A nanobody against a cyanobacterial anti-sigma regulatory factor

The target is an anti-sigma regulatory factor from Cyanophyceae, possibly a single domain of the full protein. Its site is a mostly helical surface that mixes hydrophobic and charged side chains, with a loop along one edge.

Target sequence: MPKHYHLSVNSDLNNLPKVLDWFQQLHPTRVAEQEWLECQIALAEGFTNAVSHAHQSLPPTTPIQLELGIELDHVEIRIWDQGPTFDLRQYLQHHPTFPSQDMGGGRGLLLINRIADNVQYRRIDNCQNCLSIVKYLSLNEPIH

The binder is a 112-residue nanobody, starting from: EVQLVESGGGLVQAGGSLRLSCVASGIGANLDYMAWYRQPPGNERDWVATIYDSLTLYADSVKGRFTVSRDNAKNTLYLQMNSLEPEDTATYYCWDGEYDIWGQGTLVTVSS

The two are predicted to dock like this:
């Protein structure tokens, strides 16, 4: 059965430890610690992007919604922000290789793209964007 | 481009200690997301420890014996290895997780 979890926090980097603690407490025992850490890193970078870039001009009380879907063979992390639209696909195409020192918040998006099996950033309803991060898991048991 | 150079490997008796160093250099070098891996002779590379921002994580086989740390002023990542066992014999590699770059490795041999 898929499991789904949700957390809402204000747009404040001081909430990053709370976000990471929430994610770590949901770690399924069948997922290797290193794989879960990679997902946790992607979450950290995505949350930081939402606070520092997407919500740059918004009040810090503007909420960021976090969702975690845990399936047998993959996890999906969704990070909802209320910022302006951004074309992630175009950004990644123009920055496909080794980042330079002029990559402020964009550095994190490149790292997410390298960690994840699928990354999408979609404008949903003129009010919100959703960053979707999908990571397939290595199985610890022979489940095929 | 970023480069990593490991040092501090050598021969040590079981129960002994070593400290490995990994110096990061080049434009854009930082220690925000780093790890240690090891490759025992004739085997695949195994994960040992990771440091990401303030988070540290260790493989079960080294918990309590190994400690990862860094000195950002020197751009140097460390691996303190205590209570070494012959099974810890391997070439140890530093990895930069931000750039996906490996060092050349430093050999650790633990004799019984």
């Amino acid at each position: 059965m898929p499991k789904h979890y949700h957390l809402s926090v204000n747009s404040d980097l001081n909430n990053l430890p709370k976000v990471l603690d929430w994610f770590q407490q949901l770690h399924p025992t069948r997922v290797a610690e290193q794989e879960w850490l990679e997902c946790q890193i992607a979450l950290a970078e995505g949350f930081t992007n939402a606070v520092s870039h997407a919500h740059q001009s918004l009040p810090p009380t503007t909420p960021i919604q976090l969702e975690l879907g845990i399936e047998l063979d993959h996890v999906e992390i969704r990070i909802w922000d209320q910022g302006p639209t951004f074309d992630l696909r175009q950004y990644l195409q123009h920055h496909p290789t080794f980042p330079s020192q002029d990559m402020g918040g964009g550095r994190g998006l490149l790292l997410i793209n390298r960690i994840a099996d699928n990354v999408q950033y979609r404008r949903i309803d003129n009010c919100q964007n959703c960053l979707s991060i999908v990571k397939y898991l290595s199985l610890n048991e022979p489940i095929h | 481009e970023v480069q990593l150079v490991e040092s501090g490997g050598g021969l040590v008796q079981a129960g002994g200690s070593l400290r490995l160093s990994c110096v990061a250099s080049g434009i854009g070098a930082n220690l925000d997301y780093m790890a240690w891996y090891r490759q025992p002779p004739g085997n695949e590379r195994d994960w040992v420890a990771t440091i990401y921002d303030s988070l540290t994580l260790y493989a079960d086989s080294v918990k309590g014996r190994f400690t990862v740390s860094r000195d950002n002023a020197k751009n140097t990542l460390y691996l303190q290895m205590n209570s070494l066992e012959p099974e810890d014999t391997a070439t140890y590699y530093c990895w930069d997780g931000e750039y996906d770059i490996w060092g050349q490795g430093t050999l650790v041999t633990v004799s019984s």

Residues are numbered sequentially along each chain, not by an antibody scheme. Mutations are always in the binder, and target residues are marked as such. Every structure and every effect on binding is computed rather than measured.

In the starting model, binder Tyr33 in CDR1 and Tyr52 in CDR2 share target Ile41, while binder Asp32 and Glu98 form salt bridges with target Arg107. CDR3 also lies against target Arg114 and the target loop, and the framework meets target Glu33 and Gln34.

The first variant combines Tyr52→Ile and Asp100→Tyr. Tyr52 rests on target Ile41 and Ala44 and hydrogen-bonds to target Glu45, while Asp100 in CDR3 lies against target Arg114. In simulations of the complex, the variant binds far less favorably than the parent sequence, here the starting design, which is kept. No reliable pose emerges. Isoleucine cannot supply the tyrosine's hydrogen bond, and position 100 loses its negative charge beside an arginine, so either mutation could be responsible.

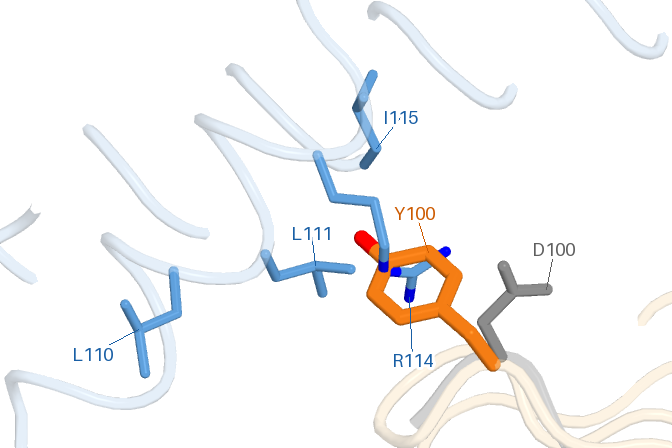
Asp100→Tyr laid onto the parent's pose, with the old side chain in gray, the new one in orange and target Leu110, Leu111, Arg114 and Ile115 in blue. These views use one predicted model apiece and draw its polar contacts as dashes; the discussion ignores those that don't recur across predictions.

Next come Tyr99→Val and Ile101→Tyr, both in CDR3. Tyr99 touches target Phe98 and Pro99, and Ile101 also meets target Phe98. The double mutant looks like a step backward in the predictions and is dropped. Its placement on the target is uncertain. Moving the aromatic ring two positions along may spoil the fit to the target loop, but there are no dependable contacts to confirm that.

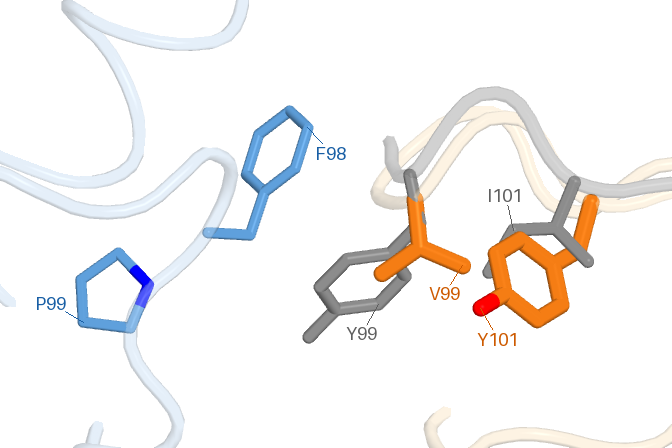
Tyr99→Val and Ile101→Tyr beside target Phe98 and Pro99.

Leu57→Phe changes a CDR2 residue that sits against target Glu33 and Leu37. Relative to the parent sequence, it is predicted to be beneficial for binding. The ring keeps the contact with target Leu37 and gives up the one with target Glu33. It may cover the leucine better, though the contacts alone do not establish why it is favored. Phe57 is carried forward.

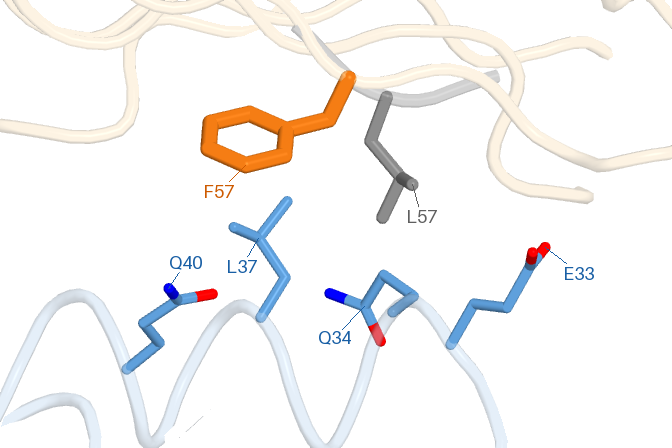
Leu57→Phe with target Glu33, Gln34, Leu37 and Gln40.

Asn30→Gly in CDR1 is paired with Trp95→Leu in CDR3. Asn30 only grazes target Arg107, as Trp95 does target Arg114. Versus the parent sequence, the variant is computed to bind worse, and it is set aside. Neither new residue holds a lasting contact. Elsewhere, binder Gly28 gains a backbone hydrogen bond to target Gln101 and binder Asp60 meets target Glu33, but binder Asp53 comes near the like-charged target Glu45. Packing is lost between binder Tyr52 and target Ala44, and between binder Glu98 and target Arg107. These scattered changes suggest that one or both original residues help shape the binding loops.

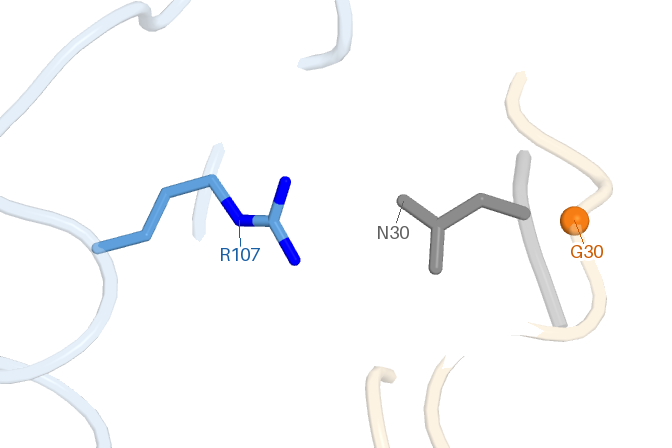
Asn30→Gly near target Arg107.

Consider Tyr52→Leu on its own, replacing the CDR2 ring that spans target Ile41, Ala44 and Glu45. It hurts predicted binding, so Tyr52 stays. Leucine retains only target Ile41. Binder Leu55 and Phe57 pick up target Leu20 and Gln40 respectively, but binder Thr50 leaves target Leu37 and binder Asp53 again approaches target Glu45. Hydrophobicity alone seems insufficient here, probably because tyrosine offers both a longer reach and a hydroxyl for the glutamate.

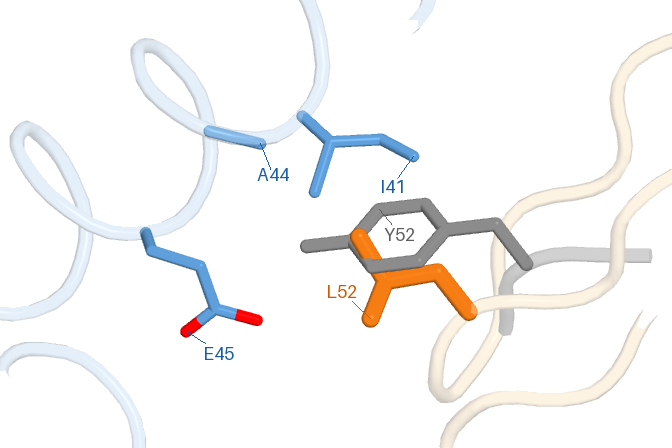
Tyr52→Leu with target Ile41, Ala44 and Glu45.

Tyr52→Leu now comes with Asp100→Ala. Tyr52 has the same three partners, and in the current parent Asp100 both touches target Arg114 and forms a salt bridge with it. This variant is expected to bind far less strongly and is discarded. The model cannot place it with confidence. Since the drop is larger than with Leu52 alone, removing the aspartate probably adds a cost, perhaps through the lost salt bridge.

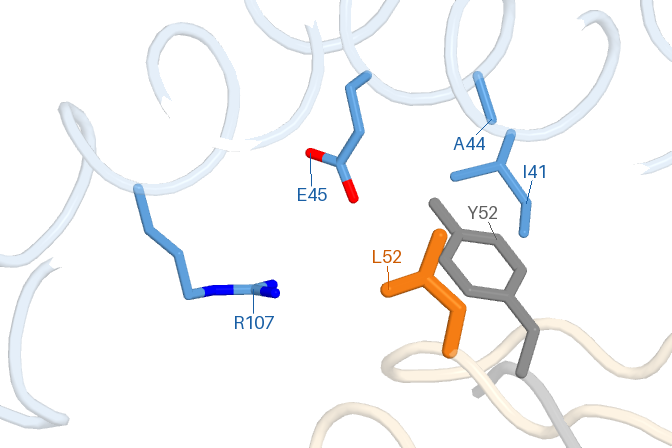
Tyr52→Leu with target Ile41, Ala44, Glu45 and Arg107.

The next pair is Phe57→Glu in CDR2 and Glu98→Phe in CDR3. Phe57 rests on target Leu37. Glu98 lies along target Arg107, forms a salt bridge with it, and makes a backbone hydrogen bond to target Arg114. In the simulated complex, the variant binds far more favorably than the parent sequence. Binder Phe98 keeps the backbone bond and presses against target Glu45, Arg107 and Leu111. Glu57 still touches target Leu37, although its charge is close to that of target Glu33. A plausible reading is that burying a ring against the leucine and the aliphatic stems of the charged residues outweighs the lost salt bridge, but neither mutation is tested alone. Both enter the parent sequence.

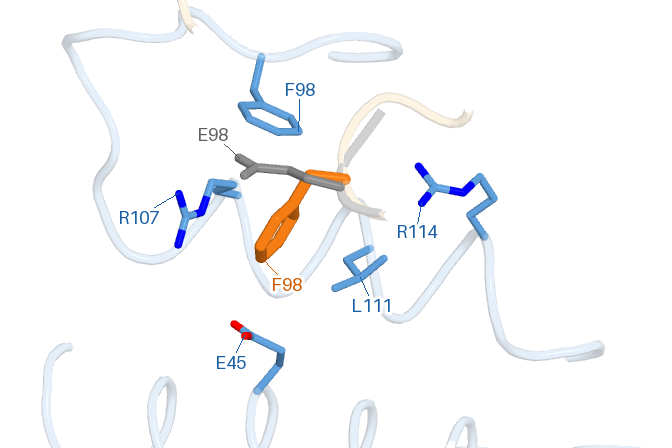
Glu98→Phe among target Glu45, Phe98, Arg107, Leu111 and Arg114.

Tyr33→Phe in CDR1 comes with Asp100→Glu in CDR3. Tyr33 covers target Ile41 and Leu111, and Asp100 leans on target Arg114. As modelled, the mutant looks like a setback and is not kept. Phe33 retains both hydrophobic partners, Glu100 adds a salt bridge to its contact with target Arg114, and binder Leu55 reaches target Leu20. These contacts do not explain the loss.

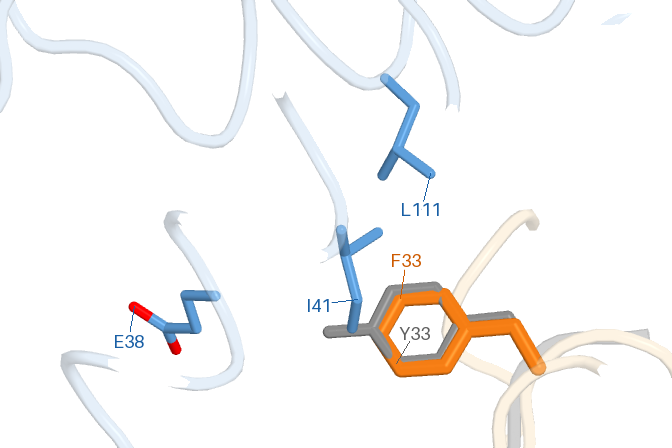
Tyr33→Phe with target Glu38, Ile41 and Leu111.

Two CDR1 mutations follow, Ile27→Val and Tyr33→Trp. Ile27 has no stable partner in this parent, while Tyr33 sits on target Ile41 and Leu111. The pair is predicted to be strongly detrimental to binding, and the parent sequence stands. Val27 just brushes target Gln101, and Trp33 keeps the old contacts while adding target Ile115. The larger indole may fit poorly despite touching more residues, though its effect cannot be separated from that of Val27.

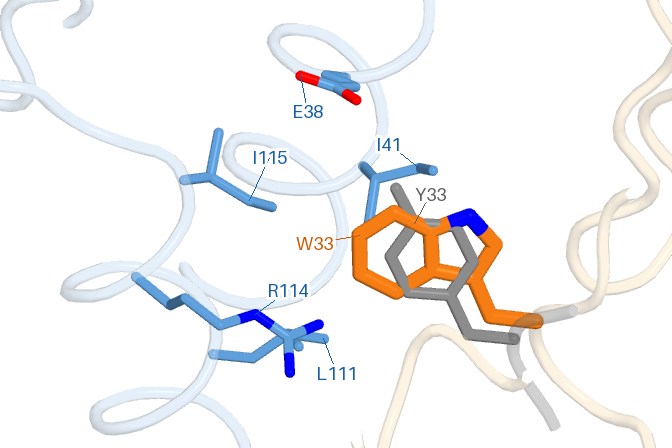
Tyr33→Trp with target Glu38, Ile41, Leu111, Arg114 and Ile115.

Tyr33→Asn changes only the CDR1 residue over target Ile41 and Leu111. Versus the parent sequence, it binds far worse in the calculation, so Tyr33 remains. No trustworthy pose is found. A short, polar amide is presumably a poor substitute for a ring covering two hydrophobic side chains.

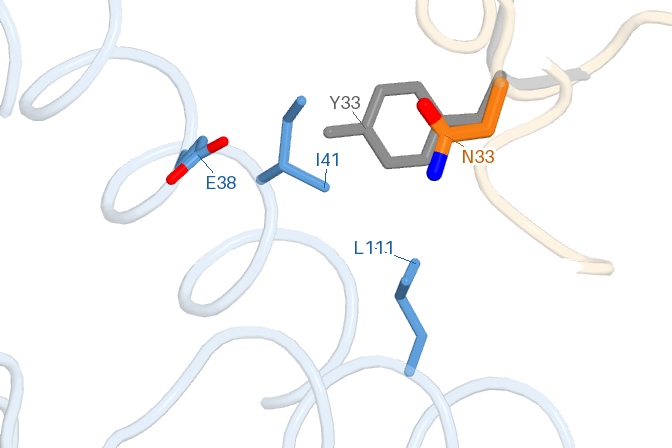
Tyr33→Asn laid onto the parent's pose, with target Glu38, Ile41 and Leu111.

Take Phe98→Leu, at the CDR3 position that contacts target Glu45, Arg107 and Leu111. It badly hurts predicted binding and is rejected. Leu98 keeps the backbone bond to target Arg114 and touches target Phe98 and Arg107, but no longer reaches target Glu45 or Leu111. Binder Asp32 also loses its salt bridge to target Arg107. This single change shows that the phenylalanine matters in the model, probably because a broad, flat ring fills the space better than a branched chain.

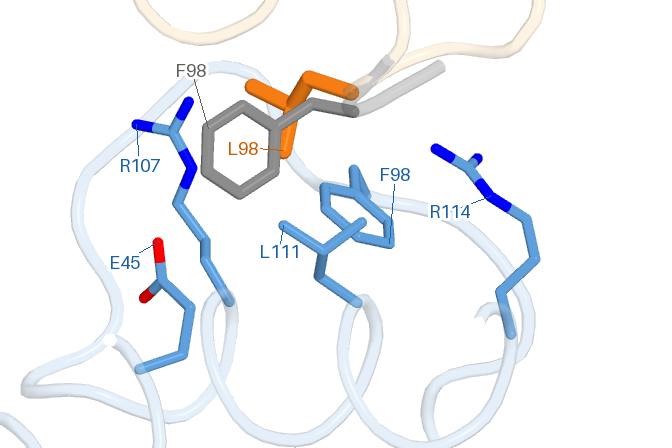
Binder Phe98→Leu among target Glu45, Phe98, Arg107, Leu111 and Arg114.

Gly97→Pro alters a CDR3 residue whose backbone hydrogen-bonds to target Arg114. The variant is expected to bind less strongly, and glycine is retained. Pro97 loses that bond and touches target Ile41 as the binder shifts. Binder Asn30 settles against target Arg107, and binder Tyr33 gains packing and a hydrogen bond with target Glu45. In exchange, binder Asp32 loses its salt bridge, and framework Tyr37 and Trp47 both leave target Gln34. Proline's restricted backbone may reshape CDR3 enough to disturb distant contacts.

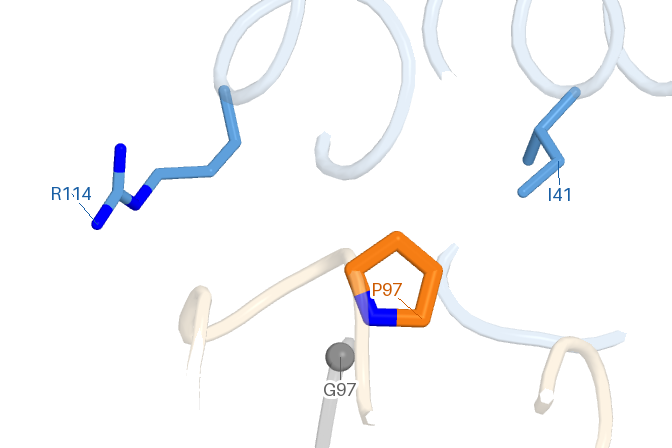
Gly97→Pro with target Ile41 and Arg114.

Asp32→Tyr in CDR1 is combined with Phe98→Tyr in CDR3. Asp32 pairs with target Arg107, and binder Phe98 lies among target Glu45, Arg107 and Leu111. In simulations, this variant binds far less favorably than the parent sequence and goes no further. Tyr32 merely skims target Glu45. Tyr98 hydrogen-bonds to that glutamate while keeping its other contacts. Losing the salt bridge may be costly, as may placing a hydroxyl in a packed site, and the pair does not distinguish the two.

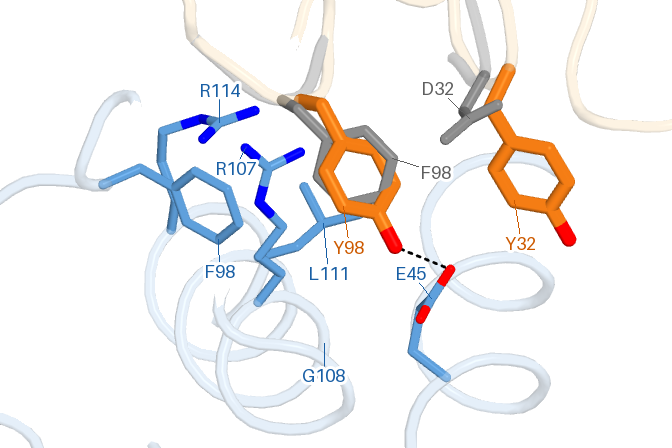
Binder Phe98→Tyr and Asp32→Tyr with target Glu45, Phe98, Arg107, Gly108, Leu111 and Arg114.

Asn30→Arg in CDR1 accompanies Tyr99→Gln in CDR3. Both old residues make only glancing contacts, Asn30 with target Arg107 and Tyr99 with target Phe98, Ser100 and Arg114. Frankly, the prediction looks like a large step backward, and the parent is unchanged. The binder adopts a different pose, with Arg30 brushing target Leu37 and Gln99 finding no steady partner. A positive charge near target Arg107 may be repelled, and the ring at 99 may support CDR3 more than its light contacts suggest.

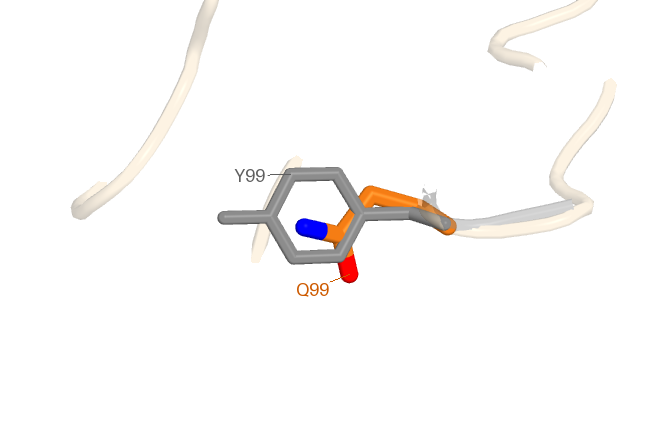
Tyr99→Gln with the old binder laid onto the new pose, where no target residue is close enough to be drawn.

Ile27→Asn in CDR1 is tried with Asp100→Trp in CDR3. Ile27 makes no persistent contact, and Asp100 lies against target Arg114. Relative to the parent sequence, the combination is computed to be highly detrimental, and it is dropped. It yields no dependable pose. A bulky indole may not fit beside the arginine, although a contribution from Asn27 cannot be excluded.

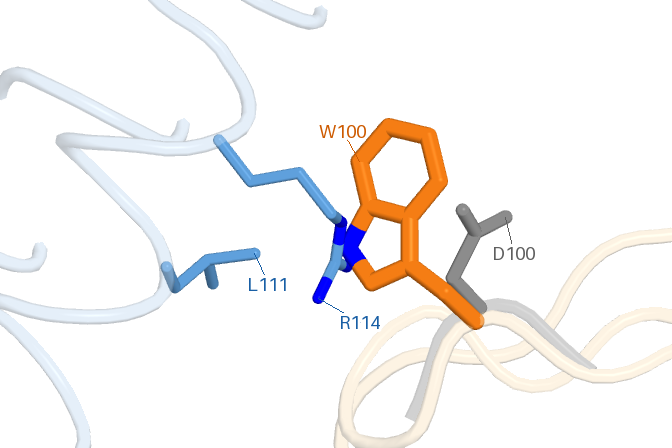
Asp100→Trp laid onto the parent's pose, with target Leu111 and Arg114.

Asn30→Asp in CDR1 is paired with Asp53→Lys in CDR2. Asn30 grazes target Arg107, and Asp53 has no steady partner. Versus the parent sequence, the variant is predicted to bind better. Asp30 forms a salt bridge with target Arg107, Lys53 rests on target Leu16, and binder Leu55 gains target Leu20, though binder Asp32 now sits near the like charge of target Glu45. A second carboxylate plausibly suits the arginine, while lysine offers a long aliphatic stem and removes an acid that approached target Glu45 in earlier variants. Either could account for the gain, and both are carried forward.

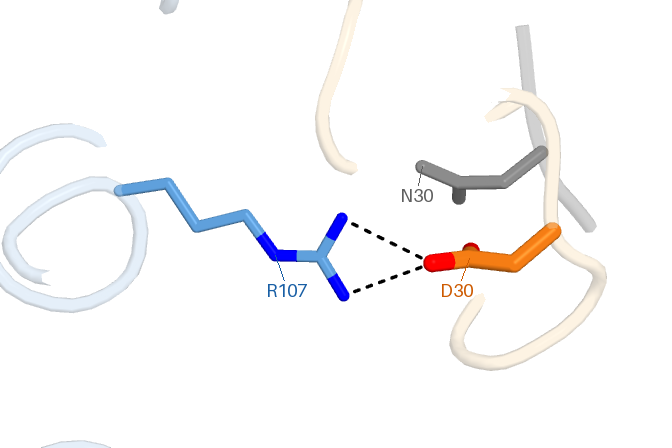
Asn30→Asp beside target Arg107.

Now consider Thr50→Pro in CDR2 with Gly97→Thr in CDR3. Thr50 touches target Leu37, and Gly97 makes its backbone bond to target Arg114. Together they severely hurt predicted binding, and neither is kept. The binder's position is unresolved. Proline may disrupt the strand leading into CDR2, and position 97 may need glycine's backbone freedom, which would also fit the earlier result with proline there.

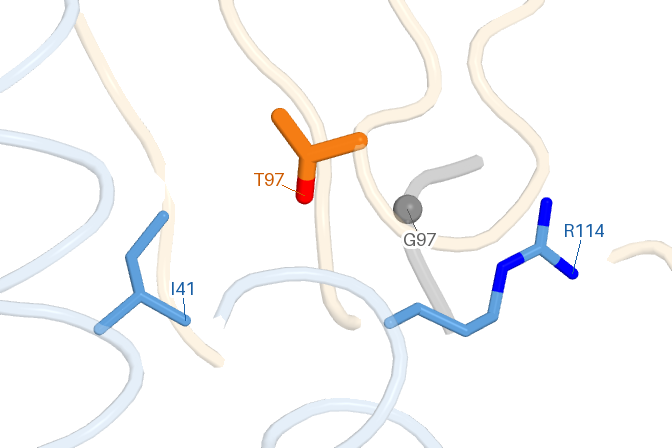
Gly97→Thr with target Ile41 and Arg114.

Tyr99→Phe removes the hydroxyl from a CDR3 ring that now lies on target Pro99. The variant is expected to bind about as strongly as the parent sequence, which is retained. Phe99 makes the same contact, suggesting that the hydroxyl contributes little.

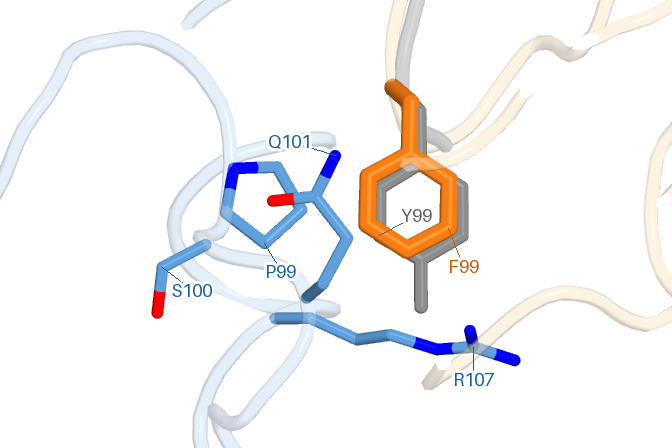
Tyr99→Phe with target Pro99, Ser100, Gln101 and Arg107.

The best design overall carries Asn30→Asp, Asp53→Lys, Leu57→Glu (by way of phenylalanine) and Glu98→Phe. It is predicted to bind far better than the starting design, and its interface is modelled with confidence.

Final sequence: EVQLVESGGGLVQAGGSLRLSCVASGIGADLDYMAWYRQPPGNERDWVATIYKSLTEYADSVKGRFTVSRDNAKNTLYLQMNSLEPEDTATYYCWDGFYDIWGQGTLVTVSS

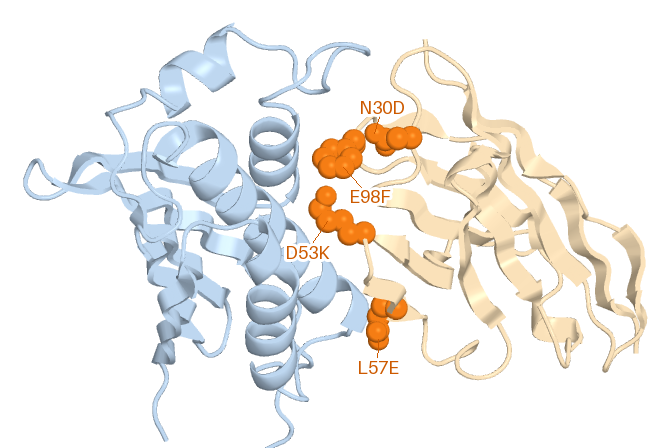
The whole final complex, with the target in pale blue, the binder in pale orange and the side chains that differ from the start as orange spheres.

The predictions favor a binder that covers target Ile41, Leu111 and their neighbors with three aromatic rings. Binder Tyr33 spans both residues, binder Tyr52 combines packing with a hydrogen bond to target Glu45, and binder Phe98 fits among target Glu45, Arg107 and Leu111. At each position, a single nonaromatic replacement lowers predicted binding. Other rings at 33 and 98 also fare worse, though only paired mutations test them.

Around this core, the favored design offers Asp30 and Asp32 to target Arg107, and backbone hydrogen bonds at positions 97 and 98 to target Arg114. Its Lys53 reaches target Leu16, and its framework holds target Glu33 and Gln34. Position 57 contacts target Leu37 with quite different side chains, and position 99 accepts tyrosine or phenylalanine. The evidence at 30, 32 and 53 comes from paired changes, as does the case for keeping Asp100, whose replacements all appear in poorer variants.

The predictions argue against shrinking the three core rings or replacing Gly97 and, more tentatively, against putting a positive charge near target Arg107. They favor preserving the shape of the binding loops over simply adding contacts, since a variant can touch more of this target and still be predicted to bind worse.